The binder covers a largely helical face of a tetratricopeptide repeat protein from Bacteroidales, a surface where hydrophobic side chains lie among charged ones. The binder is a nanobody of 126 residues, with three variable loops called CDR1, CDR2 and CDR3.

Target sequence: MNAPEAIKLLSDYIARNPEDDEAYTLRGLKHFGNGQRALAINDYLEAIRINPESRARLALKSANEILDFYNKDLFNP

Starting nanobody: EVQLQASGGGLVQAGGSLRLSCAASGRLFIFLEMAWFRQAPGKEREFVTAISDDGGSTSYTDSVKGRFTISRDNAKNTVYLEMNSLKPEDTAVYYCATSHSDFSYLLRRPSDYFYWGQGTQVTVSS

A model of the two together, with the target as the first chain:
């Protein structure tokens, strides 16, 4: 299943299940693999808002490490 | 939430065969990549094989190529591991695991996997 198809199906699922933090984590991962970093980070943050122990925390940490690798001046912790 | 249950382990003689199953719960299974890991006594958990979400790509560690085959049935939310020509060196607890990452072809570390099943013991006697 390609990323645009998965994102569409996950978006339909989220519309019916808006409190399922795992679905936001998955859509964020598909956005990230599709080069859509801002959309990915937004989905990870929504997963964490819904469930503070969401595994999206690991995905967000990984995304920030990749951004730090490419451009340290954009991320000043 | 994804829950994984591995089964099908047992005791076999060298040269024998086993089929492991990993049943998953949840409607999000079709978006997930699945892998088998194993852990022998006194050793670290090691990658065995992985399969993409649609089953179109597979990856195997060198020591099991040609002997093990991974497959999945998305209608049944289940992943299988067919193990043939078993050797005593294959003795381990076998775990199924899943990842949310699109980097599946390179995901061989246990830390790349987020959900883990309970293991099933495979013992191969000489």
């Amino acid at each position: 299943m390609n990323a645009p198809e998965a994102i569409k199906l996950l978006s339909d699922y989220i519309a019916r299940n808006p409190e399922d933090d795992e679905a936001y984590t998955l859509r964020g991962l598909k956005h990230f693999g599709n080069g859509q970093r801002a959309l990915a980070i937004n989905d990870y943050l929504e997963a964490i808002r819904i469930n503070p122990e969401s595994r999206a925390r690991l995905a967000l940490k990984s995304a920030n490490e990749i951004l730090d690798f490419y451009n340290k001046d954009l991320f000043n912790p | 939430e994804v829950q994984l249950q591995a089964s099908g382990g047992g005791l076999v003689q060298a040269g024998g065969s086993l089929r492991l199953s990993c049943a998953a719960s949840g409607r999000l299974f079709i978006f997930l990549e699945m892998a088998w890991f194993r852990q022998a006594p006194g050793k670290e958990r090691e990658f065995v094989t992985a399969i993409s979400d649609d089953g179109g790509s597979t990856s195997y560690t060198d020591s099991v190529k040609g002997r093990f085959t991974i497959s999945r049935d998305n209608a049944k939310n289940t992943v299988y591991l067919e193990m043939n020509s078993l050797k005593p060196e294959d003795t381990a607890v076998y775990y199924c695991a899943t990842s949310h990452s699109d980097f599946s072809y390179l995901l061989r570390r246990p830390s790349d996997y987020f959900y883990w099943g309970q293991g099933t013991q495979v013992t191969v006697s000489s």

Residues are numbered sequentially along each chain, without an antibody numbering scheme. All structures and effects described here are computed predictions, and none has been confirmed by experiment.

Each candidate makes one or two swaps in the binder and is compared with the current lead, the best design up to that point. The starting nanobody is the first lead. It has no reliable modelled position on the target, so its contacts are unknown.

## Candidate 1

What does S101A do, taking the hydroxyl off a small side chain in CDR3?

Result: The prediction is essentially unchanged, and the starting design remains the lead. The binder still has no dependable placement, so no contact can be assigned to Ala101.

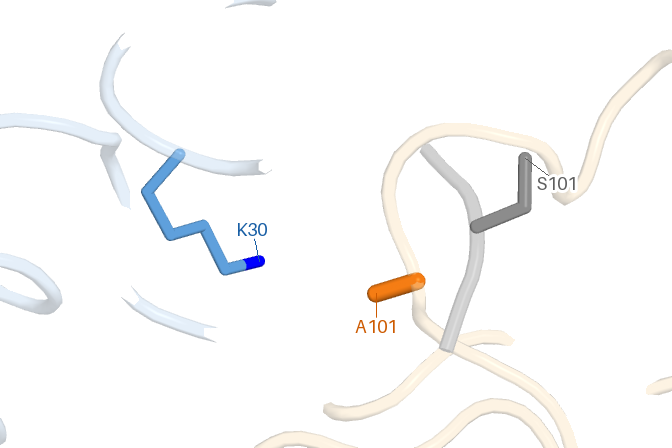
S101A near target Lys30, with the old binder laid onto the new pose; in the close-ups, old side chains are gray, new ones orange and target residues blue. Here and below, any dashes link polar atoms that lie close in one sampled model; the text follows the consensus of the predictions, so the two can differ.

## Candidate 2

D102N removes a negative charge from CDR3, while Y115E replaces an aromatic ring in the same loop with an acid. How does the pair fare?

Result: It performs about as well as the current lead in silico and is not kept. The binder's position stays uncertain, leaving no contacts to interpret.

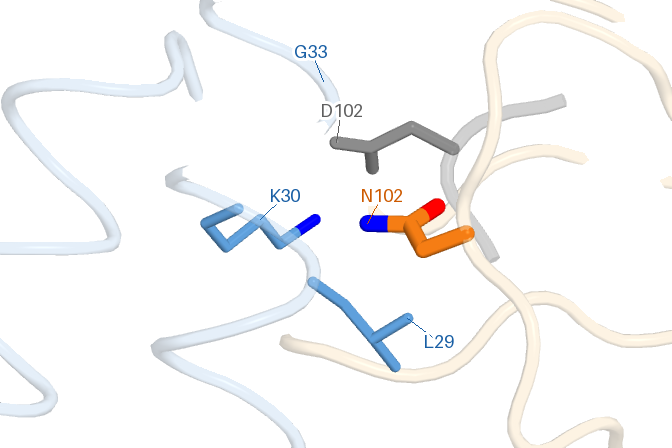
D102N with target Leu29, Lys30 and Gly33.

## Candidate 3

F31G deletes a phenyl side chain from CDR1, and F114H puts a smaller, more polar ring in CDR3. What follows from changing both phenylalanines?

Result: The candidate is predicted to bind worse. Lost hydrophobic surface is a possible cause, but without a trustworthy pose neither swap can be singled out.

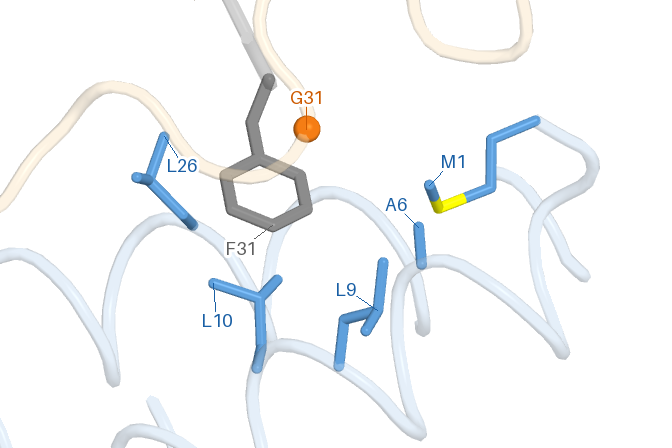
F31G with target Met1, Ala6, Leu9, Leu10 and Leu26.

## Candidate 4

F31L keeps a hydrophobic side chain in CDR1, and D53K reverses a charge in CDR2. How does this compare with the current lead?

Result: It underperforms in silico, so the starting design stays. The placement is again too uncertain for contacts to explain the decline.

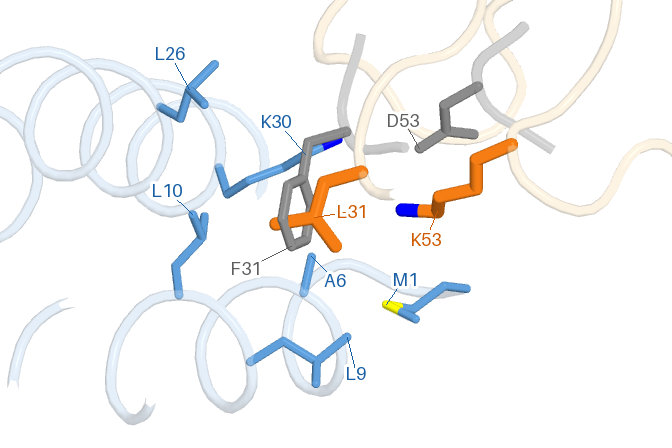
F31L and D53K with target Met1, Ala6, Leu9, Leu10, Leu26 and Lys30.

## Candidate 5

L32K puts a positive charge in place of a CDR1 leucine, and S101A returns in CDR3. What do they do together?

Result: The modelled interface improves, and this becomes the current lead, with both swaps carried forward. The binder now has a defined position. Its Lys32 forms a salt bridge with target Glu22 and lies against target Leu26, while its Ala101 touches target Leu29.

Since S101A alone made no difference, L32K is the likely driver, though it is never tested without the alanine. Lysine suits this spot because its hydrocarbon stem can cover a leucine while its charged tip reaches an acid.

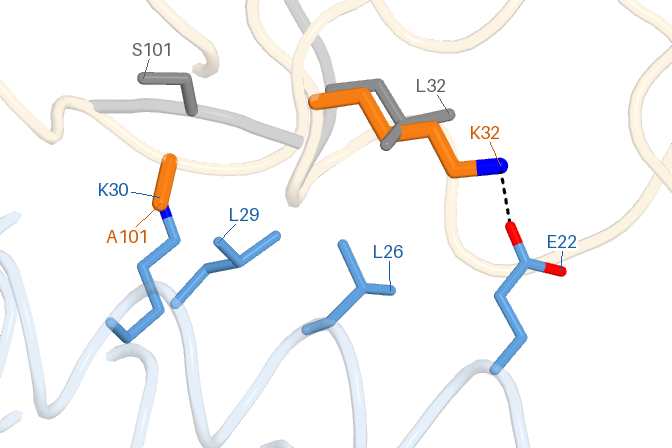
L32K and S101A with target Glu22, Leu26, Leu29 and Lys30.

## Candidate 6

Binder Leu28 in CDR1 nestles among target Tyr13, Glu22, Ala23 and Leu26, and binder Tyr115 rests against target Arg55. What happens when L28V and Y115S shrink both?

Result: Predicted binding is far worse, and the binder loses its defined position. Valine may be too short to fill the leucine's space, though the missing tyrosine ring could also contribute.

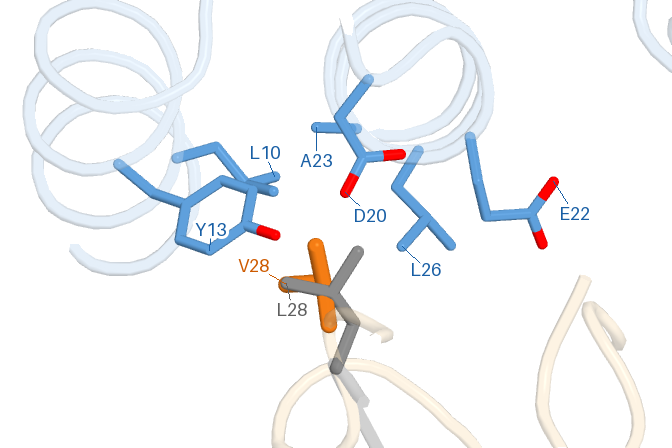
L28V with target Leu10, Tyr13, Asp20, Glu22, Ala23 and Leu26.

## Candidate 7

L28I moves the branch point of the side chain beside target Tyr13, Glu22, Ala23 and Leu26. I30M changes a CDR1 residue that only grazes target Met1. What is the effect?

Result: The modelled interface deteriorates sharply, leaving no reliable pose. Isoleucine matches leucine in size but branches nearer the backbone, so shape may matter at position 28. A role for Met30 cannot be excluded.

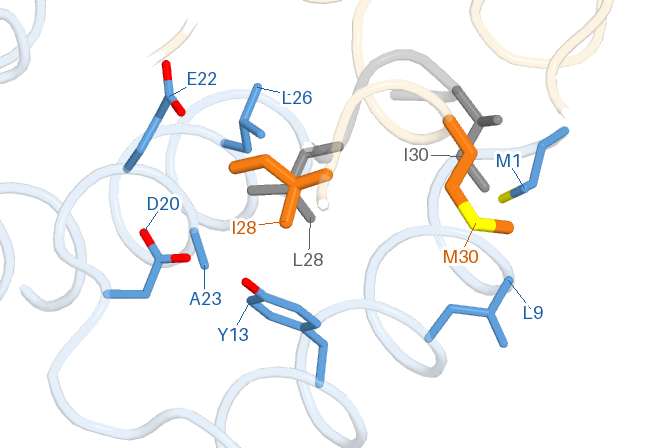
L28I and I30M with target Met1, Leu9, Tyr13, Asp20, Glu22, Ala23 and Leu26.

## Candidate 8

L28A alone trims the leucine that meets target Tyr13, Glu22, Ala23 and Leu26 to a methyl group. How does the design respond?

Result: It underperforms by a wide margin in silico and can no longer be placed with confidence. This single swap isolates position 28. Together with the valine and isoleucine candidates, it suggests that leucine's reach and shape anchor CDR1.

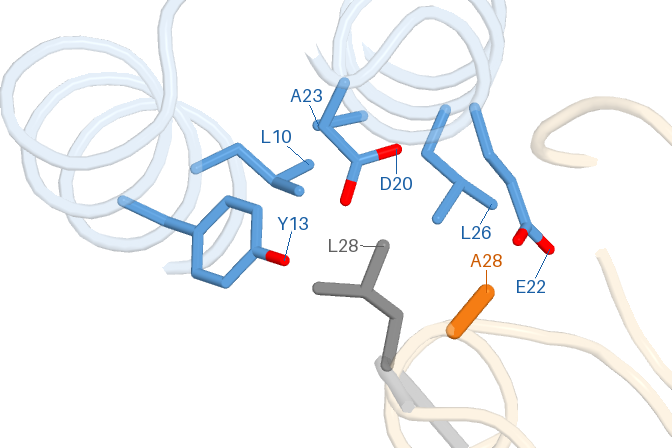
L28A, laid onto the earlier design's pose, with target Leu10, Tyr13, Asp20, Glu22, Ala23 and Leu26.

## Candidate 9

Binder Phe31 covers target Met1, Ala6, Leu9 and Leu10, and binder Ala101 touches target Leu29. What comes of F31S with A101Y, which removes a ring from one loop and adds one to another?

Result: The candidate is predicted to bind much worse, and its placement becomes uncertain. Serine would leave a hydrophobic patch uncovered, while tyrosine might crowd the space near target Leu29. Either could be responsible.

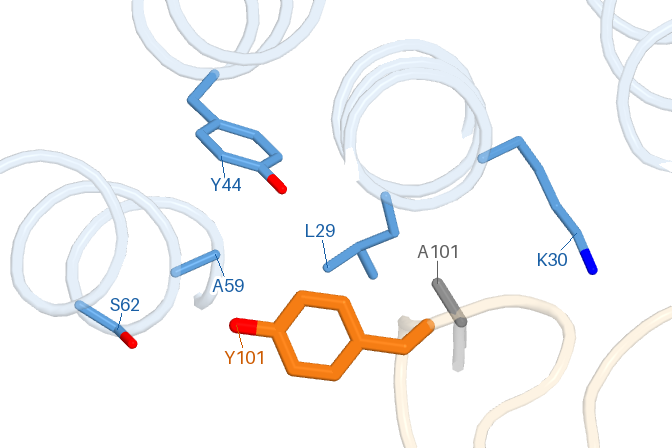
A101Y, laid onto the earlier design's pose, with target Leu29, Lys30, Tyr44, Ala59 and Ser62.

## Candidate 10

L28I alters the binder's contact with target Tyr13, Glu22, Ala23 and Leu26, and F31G removes the ring over target Met1, Ala6, Leu9 and Leu10. How does this version of CDR1 do?

Result: There is a large deterioration in the modelled interface, and no dependable pose remains. Disturbing two neighboring hydrophobic contacts probably loosens the whole loop, though their shares cannot be separated.

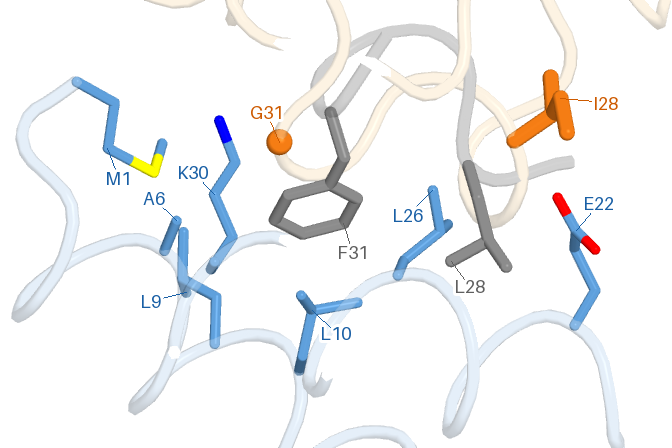
L28I and F31G with target Met1, Ala6, Leu9, Leu10, Glu22, Leu26 and Lys30.

## Candidate 11

F31L offers leucine to target Met1, Ala6, Leu9 and Leu10. F114D puts an acid in place of a ring that contacts target Leu29 and Arg55, at a position whose backbone hydrogen-bonds to that arginine. What is the outcome?

Result: Binding is predicted to be far worse, with the binder's position again unresolved. Leucine may cover the patch less fully than phenylalanine, or aspartate may sit poorly near target Leu29.

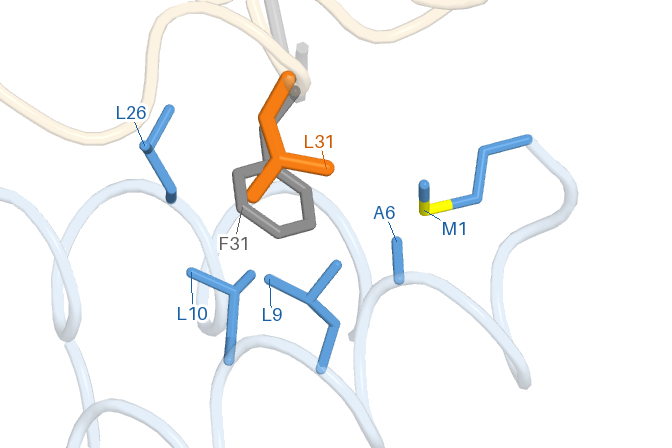
F31L with target Met1, Ala6, Leu9, Leu10 and Leu26.

## Candidate 12

Binder His100 and Ala101 both touch target Leu29. What happens when H100F makes the first more hydrophobic and A101S restores serine at the second?

Result: The candidate is roughly level with the current lead in silico and is set aside. Binder Phe100 reaches target Thr25, Leu29 and Arg55, but Ser101 makes no consistent contact. Binder Arg27 also loses its salt bridge to target Asp20, and binder Phe114 leaves target Leu29. The gains and losses appear to cancel.

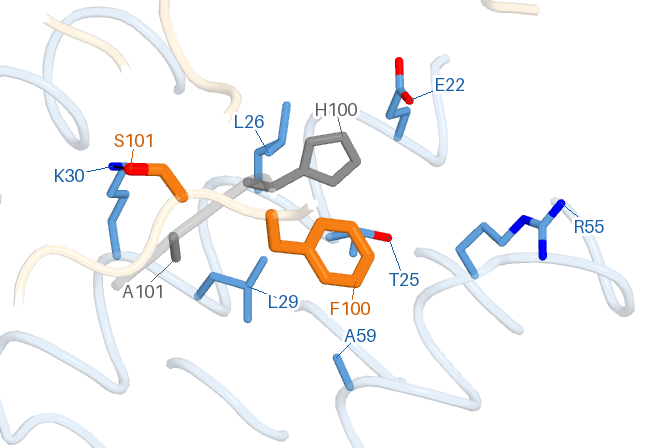
H100F and A101S with target Glu22, Thr25, Leu26, Leu29, Lys30, Arg55 and Ala59.

## Candidate 13

What does H100W do alone, enlarging the ring that lies against target Leu29?

Result: Predicted binding hardly moves, and the current lead stands. Binder Trp100 touches the same leucine and finds no new partner, so its extra surface seems to go unused.

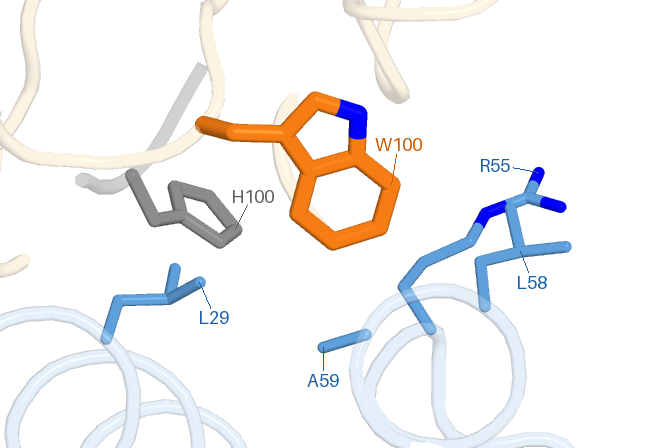
H100W, with the old binder laid onto the new pose, near target Leu29, Arg55, Leu58 and Ala59.

## Candidate 14

Binder Phe114 contacts target Leu29 and Arg55, and its backbone hydrogen-bonds to Arg55. How does F114A, which removes the ring, affect the design?

Result: It outperforms the current lead by a wide margin in silico and takes its place. Ala114 keeps only a contact with target Arg55, but other binder residues gain. Ser99 makes a backbone hydrogen bond to Arg55, His100 reaches target Leu58, and Lys32 fits more snugly against target Glu22.

The ring may have kept CDR3 from settling onto the target. A residue can touch the target and still obstruct a better arrangement.

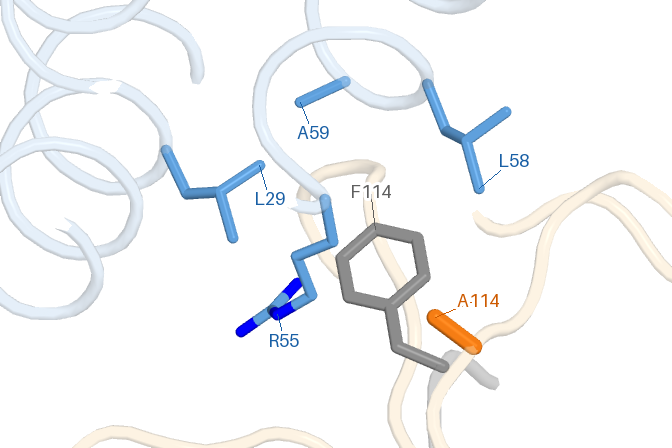
F114A with target Leu29, Arg55, Leu58 and Ala59.

## Candidate 15

Binder Ser99 has its backbone hydrogen bond to target Arg55, and Tyr105, also in CDR3, lies against target Phe32, Ile66 and Tyr70. What follows from S99E with Y105M?

Result: The modelled interface deteriorates greatly, and the binder shifts. Its Glu99 ends up close to target Glu22, where the like charges probably repel, and its Met105 finds no lasting contact. Binder Phe31 loses a backbone hydrogen bond to target Lys30, while His100 and Asp102 part from target Leu58 and Gly33, respectively. Both swaps may contribute.

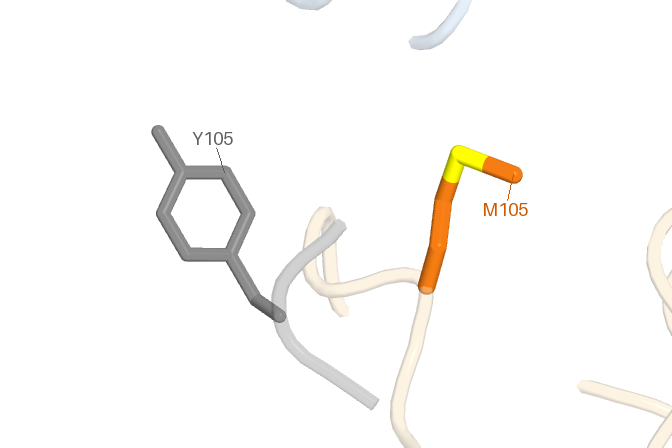
Y105M, with the old binder laid onto the new pose and no target residue close enough to be drawn.

## Candidate 16

In the current lead, which carries Ala114, binder His100 touches target Leu58 and Ala59 and hydrogen-bonds to target Ser62. What does H100W do in this setting?

Result: This time it is predicted to bind far worse. Trp100 retains only the Leu58 contact. Binder Ser99 loses its bond to target Arg55, and binder Arg27 and Lys32 fit less closely against target Asp20 and Glu22. Histidine now seems to have a specific fit that the bigger ring cannot reproduce in these surroundings.

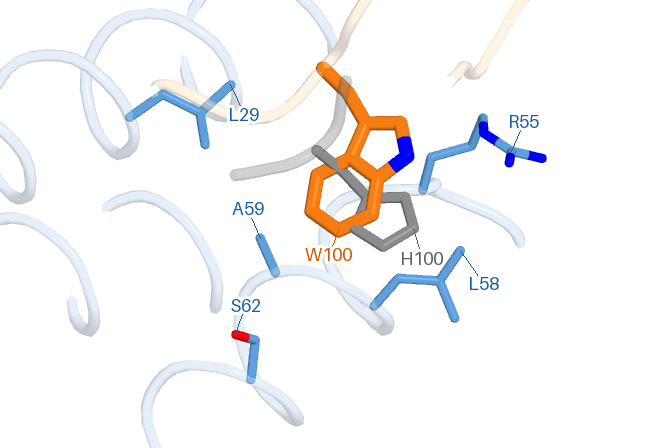
H100W with target Leu29, Arg55, Leu58, Ala59 and Ser62.

## Candidate 17

H100L replaces the histidine beside target Leu58, Ala59 and Ser62, and Y105L replaces the tyrosine against target Phe32, Ile66 and Tyr70. How do two leucines compare with these rings?

Result: They underperform heavily in silico. Binder Leu100 touches only target Leu58, and its side chain cannot hydrogen-bond to Ser62. Binder Leu105 has no stable partner. In CDR1, Arg27 loses target Asp20 and Phe31 loses target Leu26. Hydrophobic character alone appears insufficient, though neither swap is isolated.

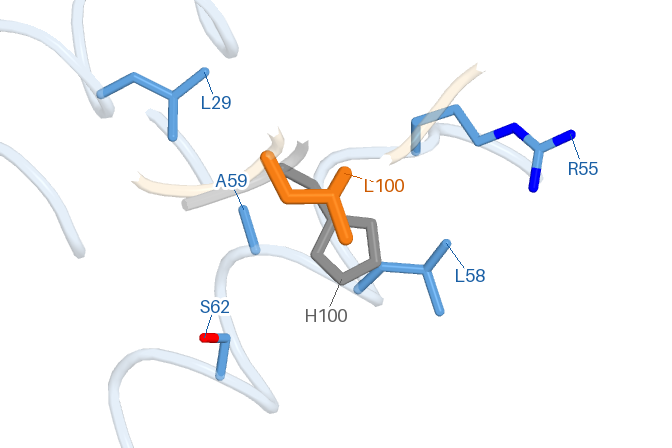
H100L with target Leu29, Arg55, Leu58, Ala59 and Ser62.

## Candidate 18

H100W again replaces the histidine that meets target Leu58, Ala59 and Ser62. With it comes Y115P, removing a tyrosine that hydrogen-bonds to target Glu22 and lies against Glu22 and Arg55. What does the combination do?

Result: The modelled interface improves, and both swaps enter the current lead. Binder Trp100 now sits among target Glu22, Thr25, Leu26, Leu29, Arg55 and Leu58, with a backbone-to-backbone hydrogen bond to target Ala59. Pro115 only brushes Arg55. The binder contacts that H100W cost in candidate 16, at Arg27, Lys32 and Ser99, are lost here too.

Since H100W alone was strongly unfavorable on the same lead, Y115P changes its effect. Removing the tyrosine probably frees room near target Glu22 and Arg55 for tryptophan, and proline may also reshape the loop. Y115P is never tested alone.

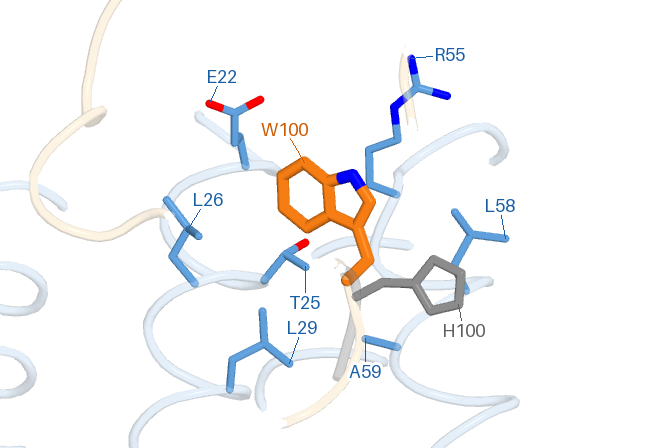
H100W with target Glu22, Thr25, Leu26, Leu29, Arg55, Leu58 and Ala59.

## What the predictions favor

Candidate 18 is the best design overall, carrying L32K, H100W, S101A, F114A and Y115P. It has a confidently modelled interface and is predicted to bind far better than the starting nanobody.

Final nanobody: EVQLQASGGGLVQAGGSLRLSCAASGRLFIFKEMAWFRQAPGKEREFVTAISDDGGSTSYTDSVKGRFTISRDNAKNTVYLEMNSLKPEDTAVYYCATSWADFSYLLRRPSDYAPWGQGTQVTVSS

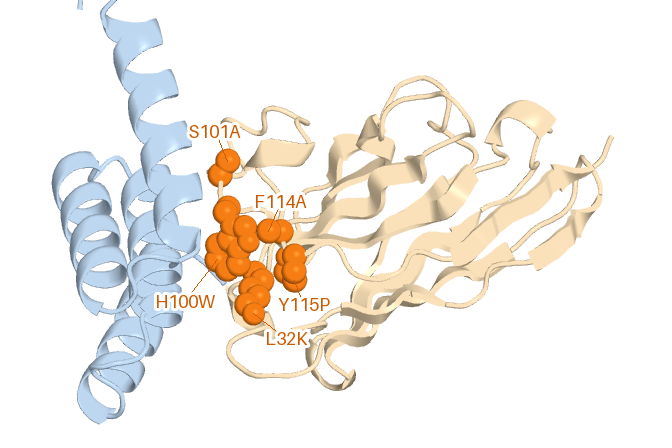
The whole final complex, with the target pale blue, the binder pale orange and the side chains that differ from the start as orange spheres.

In CDR1, the predictions favor leucine at 28 beside target Tyr13, Ala23 and Leu26, and lysine at 32 to pair with target Glu22. They also favor keeping Phe31 over the target's N-terminal hydrophobic patch, although it is only ever changed alongside another residue.

In CDR3, they favor alanine at 114, and tryptophan at 100 when proline occupies 115. With Ala114 and Tyr115, histidine is the preferred choice at 100. Binder Tyr105, also never changed alone, seems worth keeping: it meets target Phe32 and Ile66 and hydrogen-bonds to target Arg37. Further salt bridges link binder Asp53 to target Lys30 and binder Arg109 to target Glu65, though their individual value is untested.

The predictions argue against shortening or rebranching binder Leu28, giving up the rings at 31 and 105, placing an acid at 99 near target Glu22, or enlarging position 100 without making room for it.